Replacements in a nanobody modelled against a cupin protein

The target was the Cupin 2 conserved barrel domain-containing protein from Alteromonadales.

Target sequence: MPCNQLNKGLGRFGIKYLAVLLAMFVSVSGAKPKLGSKEILLDNDKVQIVRLSYPVGTESGMHKLDYANRAVYFVKGGKLELVYADPQKASMVLVVEDGAASLQLAVEHNVKNIGDTEIVIIETEIK

Starting nanobody, numbered sequentially along the chain: DVQLQASGGGSVQAGGSLRLSCVASQNILSYYQIGWYRQVPGSQRERVALIGIAARLIAGSVEGRFTISRDNAKNSIYLQMNNLKPEDSAVYYCRAKFGSPYWGQGTQVTVSS

The two are predicted to dock like this:
Amino acid sequence: MPCNQLNKGLGRFGIKYLAVLLAMFVSVSGAKPKLGSKEILLDNDKVQIVRLSYPVGTESGMHKLDYANRAVYFVKGGKLELVYADPQKASMVLVVEDGAASLQLAVEHNVKNIGDTEIVIIETEIK
Amino acid sequence: DVQLQASGGGSVQAGGSLRLSCVASQNILSYYQIGWYRQVPGSQRERVALIGIAARLIAGSVEGRFTISRDNAKNSIYLQMNNLKPEDSAVYYCRAKFGSPYWGQGTQVTVSS
Repeated sequence: MPCNQLNKGLGRFGIKYLAVLLAMFVSVSGAKPKLGSKEILLDNDKVQIVRLSYPVGTESGMHKLDYANRAVYFVKGGKLELVYADPQKASMVLVVEDGAASLQLAVEHNVKNIGDTEIVIIETEIK
Repeated sequence: DVQLQASGGGSVQAGGSLRLSCVASQNILSYYQIGWYRQVPGSQRERVALIGIAARLIAGSVEGRFTISRDNAKNSIYLQMNNLKPEDSAVYYCRAKFGSPYWGQGTQVTVSS
């Protein structure tokens, strides 16, 4: 049964704190997004290191990164869609190879695995 | 300073194709994130596609129709634009950034019905 119960209007679905809580509502639906997983590997007062796993068709959920910088390493690359909280900001599609590394800046977005293989990321947030 | 020369714009009918080229004055493809932006009058420049060493970033609105590629030997990047639509009409700019951005001169793309 399709879940197409879109929020009408504004601020609905990309707003970082409450819109994340209700962002999937166009209206009431039976289908929920499948979320990837996050495993904390190290967390101290200087850094947090996590493993993120996105099986095919899963997403992160809308979220904002708390710190200015984080380093990202793709153990398994793939194809991701970046959907931003700001509705004026068009989504982007990222195609990334295994072993790619990047420094990412704080921005509120949802990351979706729109490819056909699992994506696995090691992410280090510098506090 | 990095200099960027964009070319390949023109007029086509909807459904047509164009290939944009951007040549850099130095070997920058190893360090800079480089790509294409576009602008219609009265709007801000919007990101269309970026290419790095191990990753590509493509606007969702053109994904599946536009492909970014590079030729390191020629210090060049390309934007292959297929199935063009009137809303793709804009001035297209090549941009390279490492710290401060460098912009090429624009090349006009006009897609008519």

All structures and binding outcomes here were estimated by computation, and none was measured.

The binder bearing A55V/L57W was predicted to fall far below the starting design, the initial reference. In the binder's CDR2, A55 had rested against target V96, and L57 against M92 and L94. The variant could not be placed reliably, so its contacts were unknown. Added bulk may have crowded this hydrophobic patch, but neither replacement could be blamed alone.

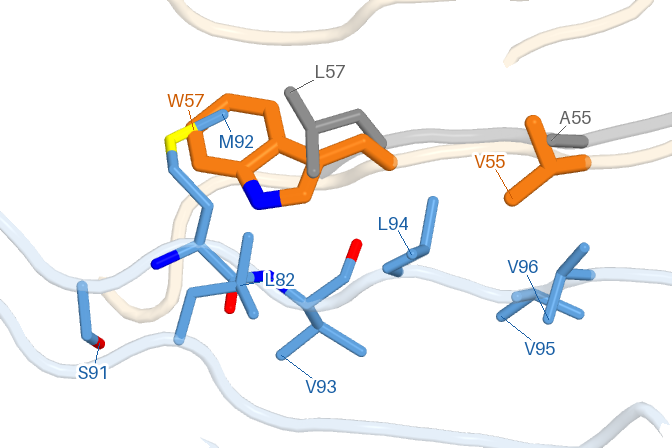
A55V/L57W laid onto the earlier design's pose near target M92, L94 and V96, with old side chains gray, new ones orange and target residues blue. In every panel, a dashed line is a polar contact in that particular model; a bond that most other predictions lack is treated as absent in the text.

With A54G, the binder was predicted to hold the target more firmly. In CDR2, A54 had made a backbone hydrogen bond with target loop residue E97 and touched E97 and A100. Glycine kept the bond and lost the packing, so the contacts did not explain the gain, though a freer backbone may have helped. This variant became the reference.

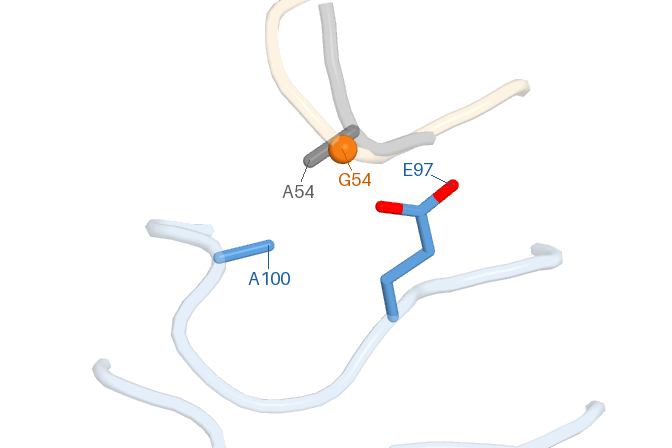
A54G beside target E97 and A100.

Predicted binding under L57F/I58R/A59N was severely impaired. Binder L57 had lain against target M92 and L94, I58 had touched V93 and bonded to its backbone, and A59 had touched M92. No dependable pose emerged. A ring, a charge and a polar amide had arrived together at a greasy surface, and any of them might have been responsible. The reference stayed.

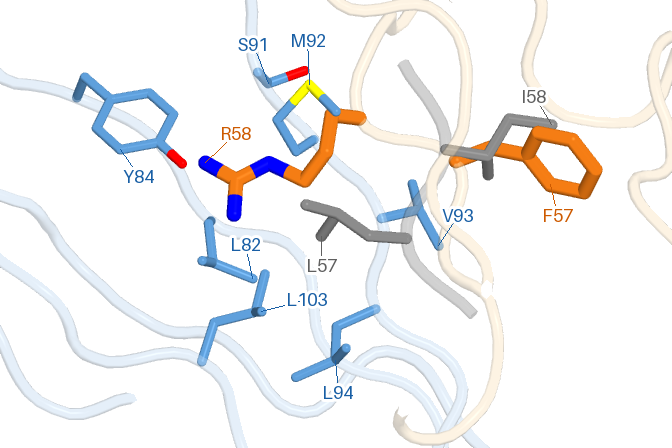
L57F and I58R laid onto the earlier design's pose near target M92, V93 and L94.

What A59F did to modelled binding was weaken it greatly. The small methyl group of binder A59 had fitted against target M92, whereas the phenylalanine variant found no credible placement. Because the replacement came alone, the likely reading was that this spot lacked room for a ring, even a hydrophobic one. Alanine was retained.

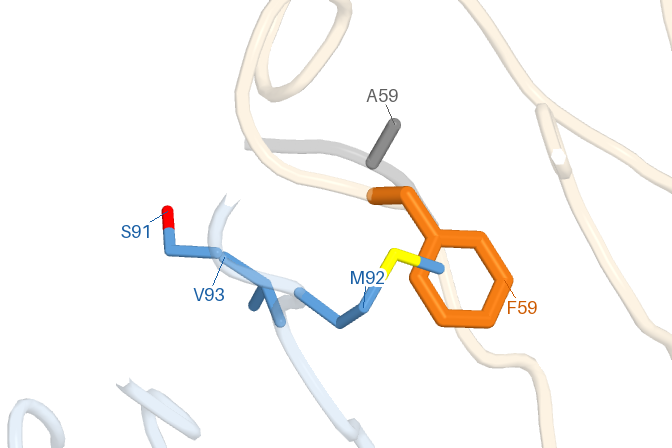
A59F laid onto the earlier design's pose beside target S91, M92 and V93.

A55F/I58Y/F98A was favorable for predicted binding. Where binder A55 had reached only target V96, phenylalanine covered L94 as well, a natural match between a ring and aliphatic side chains. Y58 kept the backbone bond with V93 but lost isoleucine's packing there, and A59 lost its close contact with M92. Binder position 98, in CDR3, had no steady contact before or after. The wider reach of F55 was a plausible cause, though not isolated. All three replacements entered the reference.

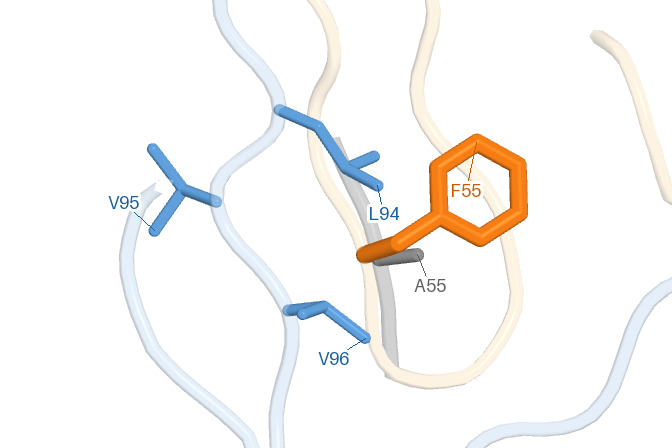
A55F beside target L94, V95 and V96.

In the models, R56S/L57F/Y58F appeared to compromise binding badly. Binder positions 56 and 58 kept their backbone bonds with target V95 and V93. F57 added L82 to leucine's partners, M92 and L94, and F58 gained contact with V95. The extra contacts did not explain the loss. A ring at 57 may have fitted awkwardly, or the shorter side chain at 56 or the missing hydroxyl at 58 may have mattered. The reference was unchanged.

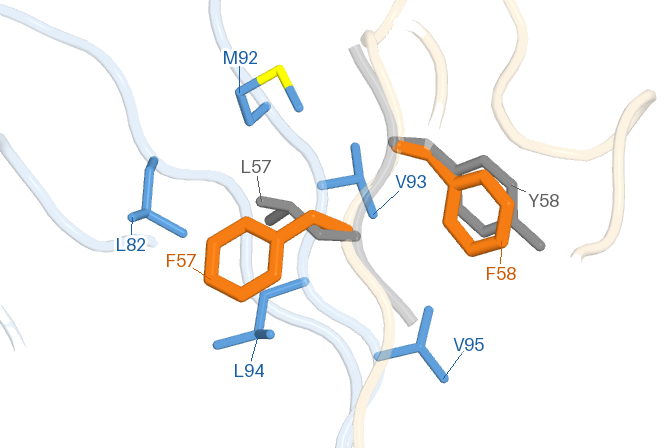
L57F and Y58F among target L82, M92, V93, L94 and V95.

The binder bearing R56K was predicted to perform much like the reference. Arginine and lysine both made the backbone bond with target V95, and neither side chain had a steady partner. One long, positive residue could apparently stand in for the other. R56 stayed.

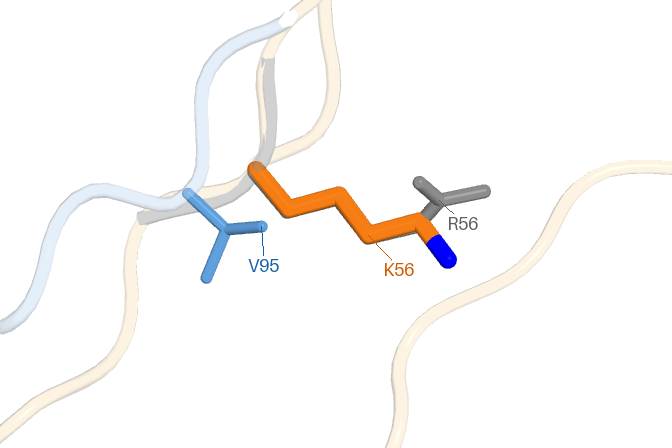
R56K beside target V95.

With S30D/R56T/S100R, the binder was expected to hold the target less firmly. T56 preserved the backbone bond with target V95, while binder positions 30 in CDR1 and 100 in CDR3 had no lasting contact in either form. The contacts left the decline unexplained, and the shorter side chain at 56 could not be separated from the altered charges. None was carried forward.

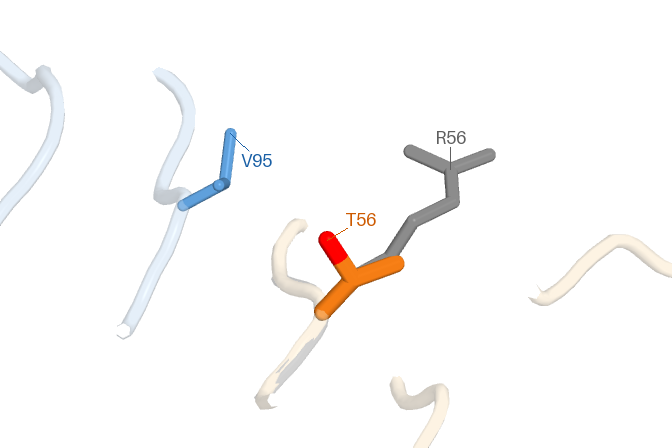
R56T beside target V95.

Computed binding under R56W/S100G was improved. Tryptophan kept arginine's backbone bond with target V95 and added packing against V95 and E97. Its broad ring system was suited to covering both a valine and the nonpolar stem of a glutamate. Binder position 100 remained without steady contact, making W56 the likelier contributor, although the pair was not separated. Both joined the reference.

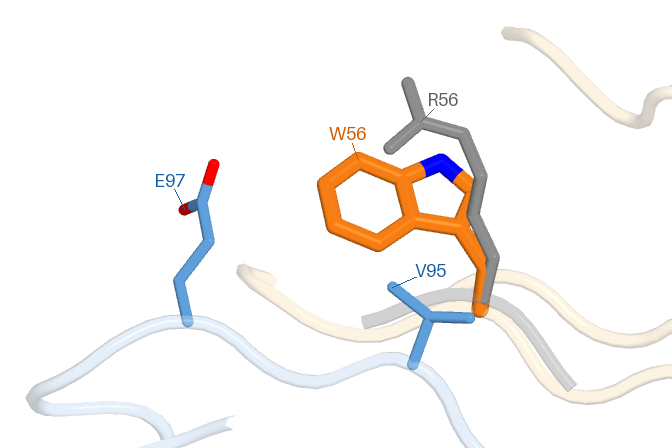
R56W beside target V95 and E97.

What W56Y did to predicted binding was weaken it. Tyrosine retained the backbone bond and the packing at target V95 but no longer lay against E97. This single replacement suggested that aromatic character alone was insufficient and that tryptophan's greater span mattered. W56 was kept.

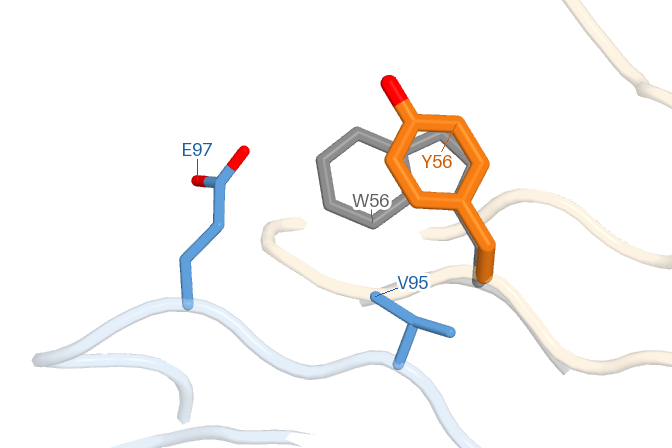
W56Y beside target V95 and E97.

Y58R was unfavorable for modelled binding. Both binder residues made the backbone bond with target V93, so the contacts offered no explanation. A flexible, charged side chain may have suited the neighboring valines less well than a ring did. Y58 remained in the reference.

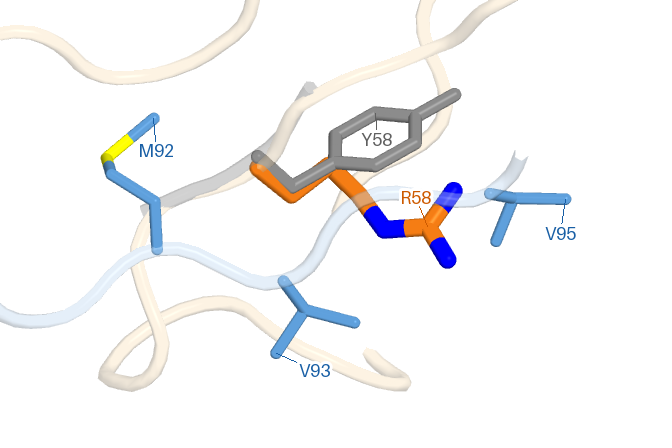
Y58R near target M92, V93 and V95.

By the predictions, W56N/Y58A appeared to compromise binding severely. The backbone bonds with target V95 and V93 survived, but asparagine lost tryptophan's packing against V95 and E97, and alanine removed the ring at binder position 58. Backbone pairing seemed insufficient without large side chains over it, though each replacement's share was unknown. The reference stood.

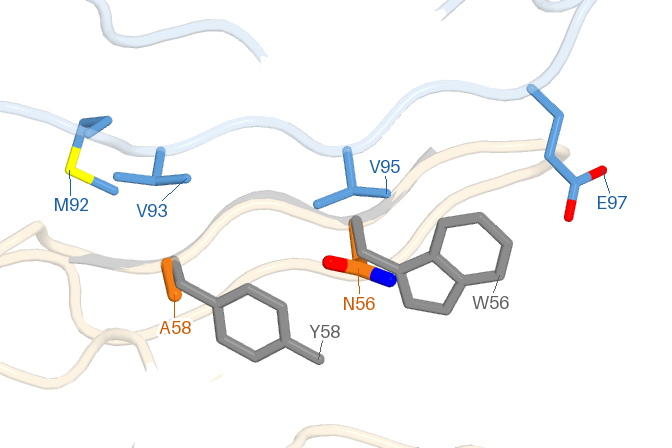
W56N/Y58A near target M92, V93, V95 and E97.

The binder bearing F55Y/A59G performed about like the reference in the calculations. Tyrosine covered target L94 and V96 as phenylalanine had, and glycine, like alanine, only grazed S91 and M92. The pair preserved a ring at binder position 55 and a small residue at 59, which probably accounted for the tolerance. Neither was adopted.

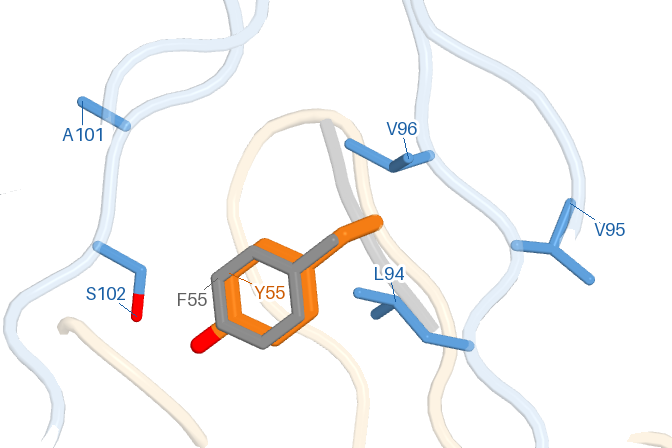
F55Y near target L94, V96 and A101.

With I53H/L57F/A59D, the binder was predicted to hold the target far less firmly. In CDR2, H53 only brushed target A100, as isoleucine had, and F57 kept leucine's partners, M92 and L94. D59 lightly met A90 in addition to S91 and M92. These small shifts did not account for so large a loss. Possible causes included the ring at 57, again present in a poor variant, and a carboxylate beside methionine. The reference was retained.

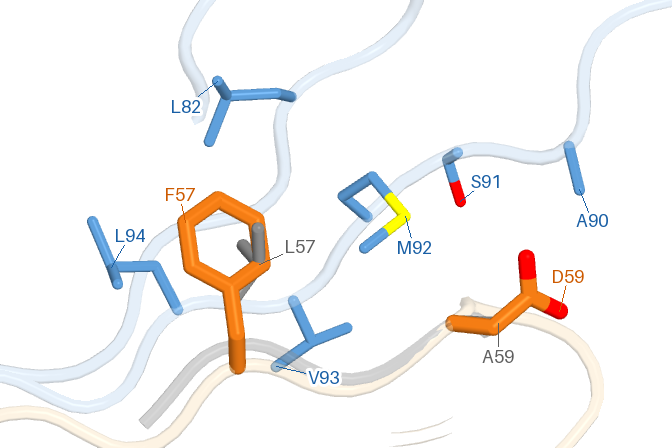
L57F and A59D near target A90, S91, M92 and L94.

Expected binding under W56T/A98P was impaired. Threonine held the backbone bond with target V95 but gave up the packing against V95 and E97. Binder position 98 had no steady contact either way. The loss of tryptophan's coverage fitted the earlier results, although proline might also have altered CDR3. Neither replacement was kept.

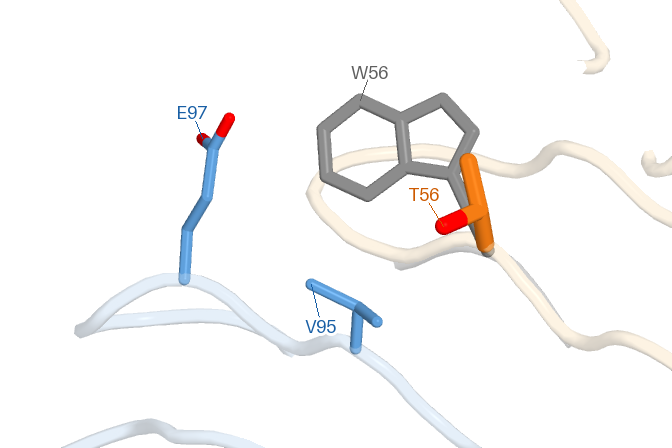
W56T beside target V95 and E97.

What G54R/F55V did to predicted binding was leave it about as it was. R54 kept the backbone bond with target E97 and added a salt bridge to it, a hydrogen bond to the backbone of target D98, and packing against E97, G99 and A100. V55 retained V96 but lost L94. Gains at the acidic loop may have offset the lost ring, though neither effect was isolated. The tolerance of valine here also pointed toward L57W as the likelier problem in the first variant. The reference did not change.

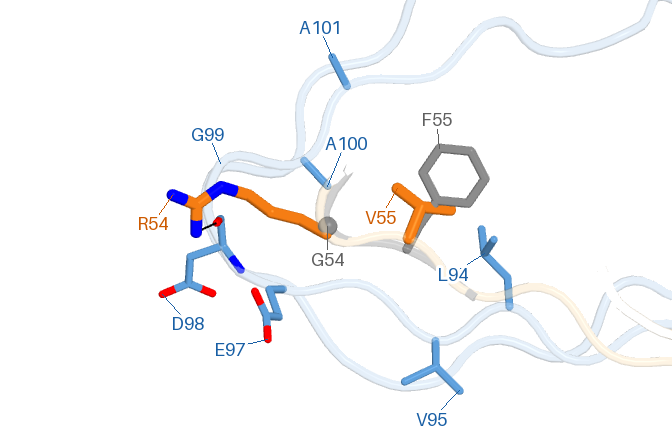
G54R/F55V near target L94, E97, D98, G99 and A100.

The best design overall carried A54G/A55F/R56W/I58Y/F98A/S100G. It was predicted to bind far better than the starting nanobody, with a confidently modelled interface.

Final sequence: DVQLQASGGGSVQAGGSLRLSCVASQNILSYYQIGWYRQVPGSQRERVALIGIGFWLYAGSVEGRFTISRDNAKNSIYLQMNNLKPEDSAVYYCRAKAGGPYWGQGTQVTVSS

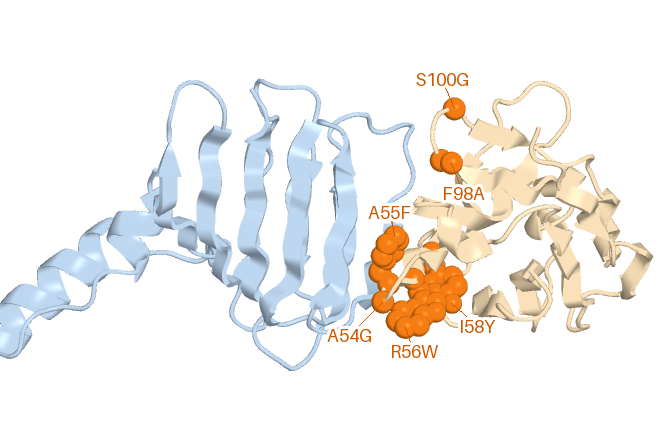
The whole final complex, with the target pale blue, the binder pale orange and side chains that differ from the start as orange spheres.

The predictions favored a binder that ran CDR2 alongside the target's hydrophobic strand from M92 to V96, as one strand pairs with another in a sheet. Binder G54, W56, Y58 and framework G60 made backbone hydrogen bonds with target E97, V95, V93 and S91, respectively. The framework also supplied R47 against target M92, and E63, which touched V93 and formed a salt bridge with K79. These framework positions were never varied.

Among side chains, the models favored tryptophan at binder position 56 to span target V95 and E97, a ring at 55 over L94 and V96, leucine at 57 against M92 and L94, tyrosine at 58, and alanine or glycine at 59. Glycine was preferred to alanine at 54, while arginine there was tolerated alongside V55. The CDR3 replacements were carried along without steady contacts or separate evidence of benefit.

The predictions argued against smaller replacements for W56, arginine at 58 and a bulky residue at 59. Every variant with an aromatic residue at 57 also fared far worse, although each carried other changes. Added contacts alone did not ensure better predicted binding, which seemed to depend on intact backbone pairing with a side chain of suitable size at each position.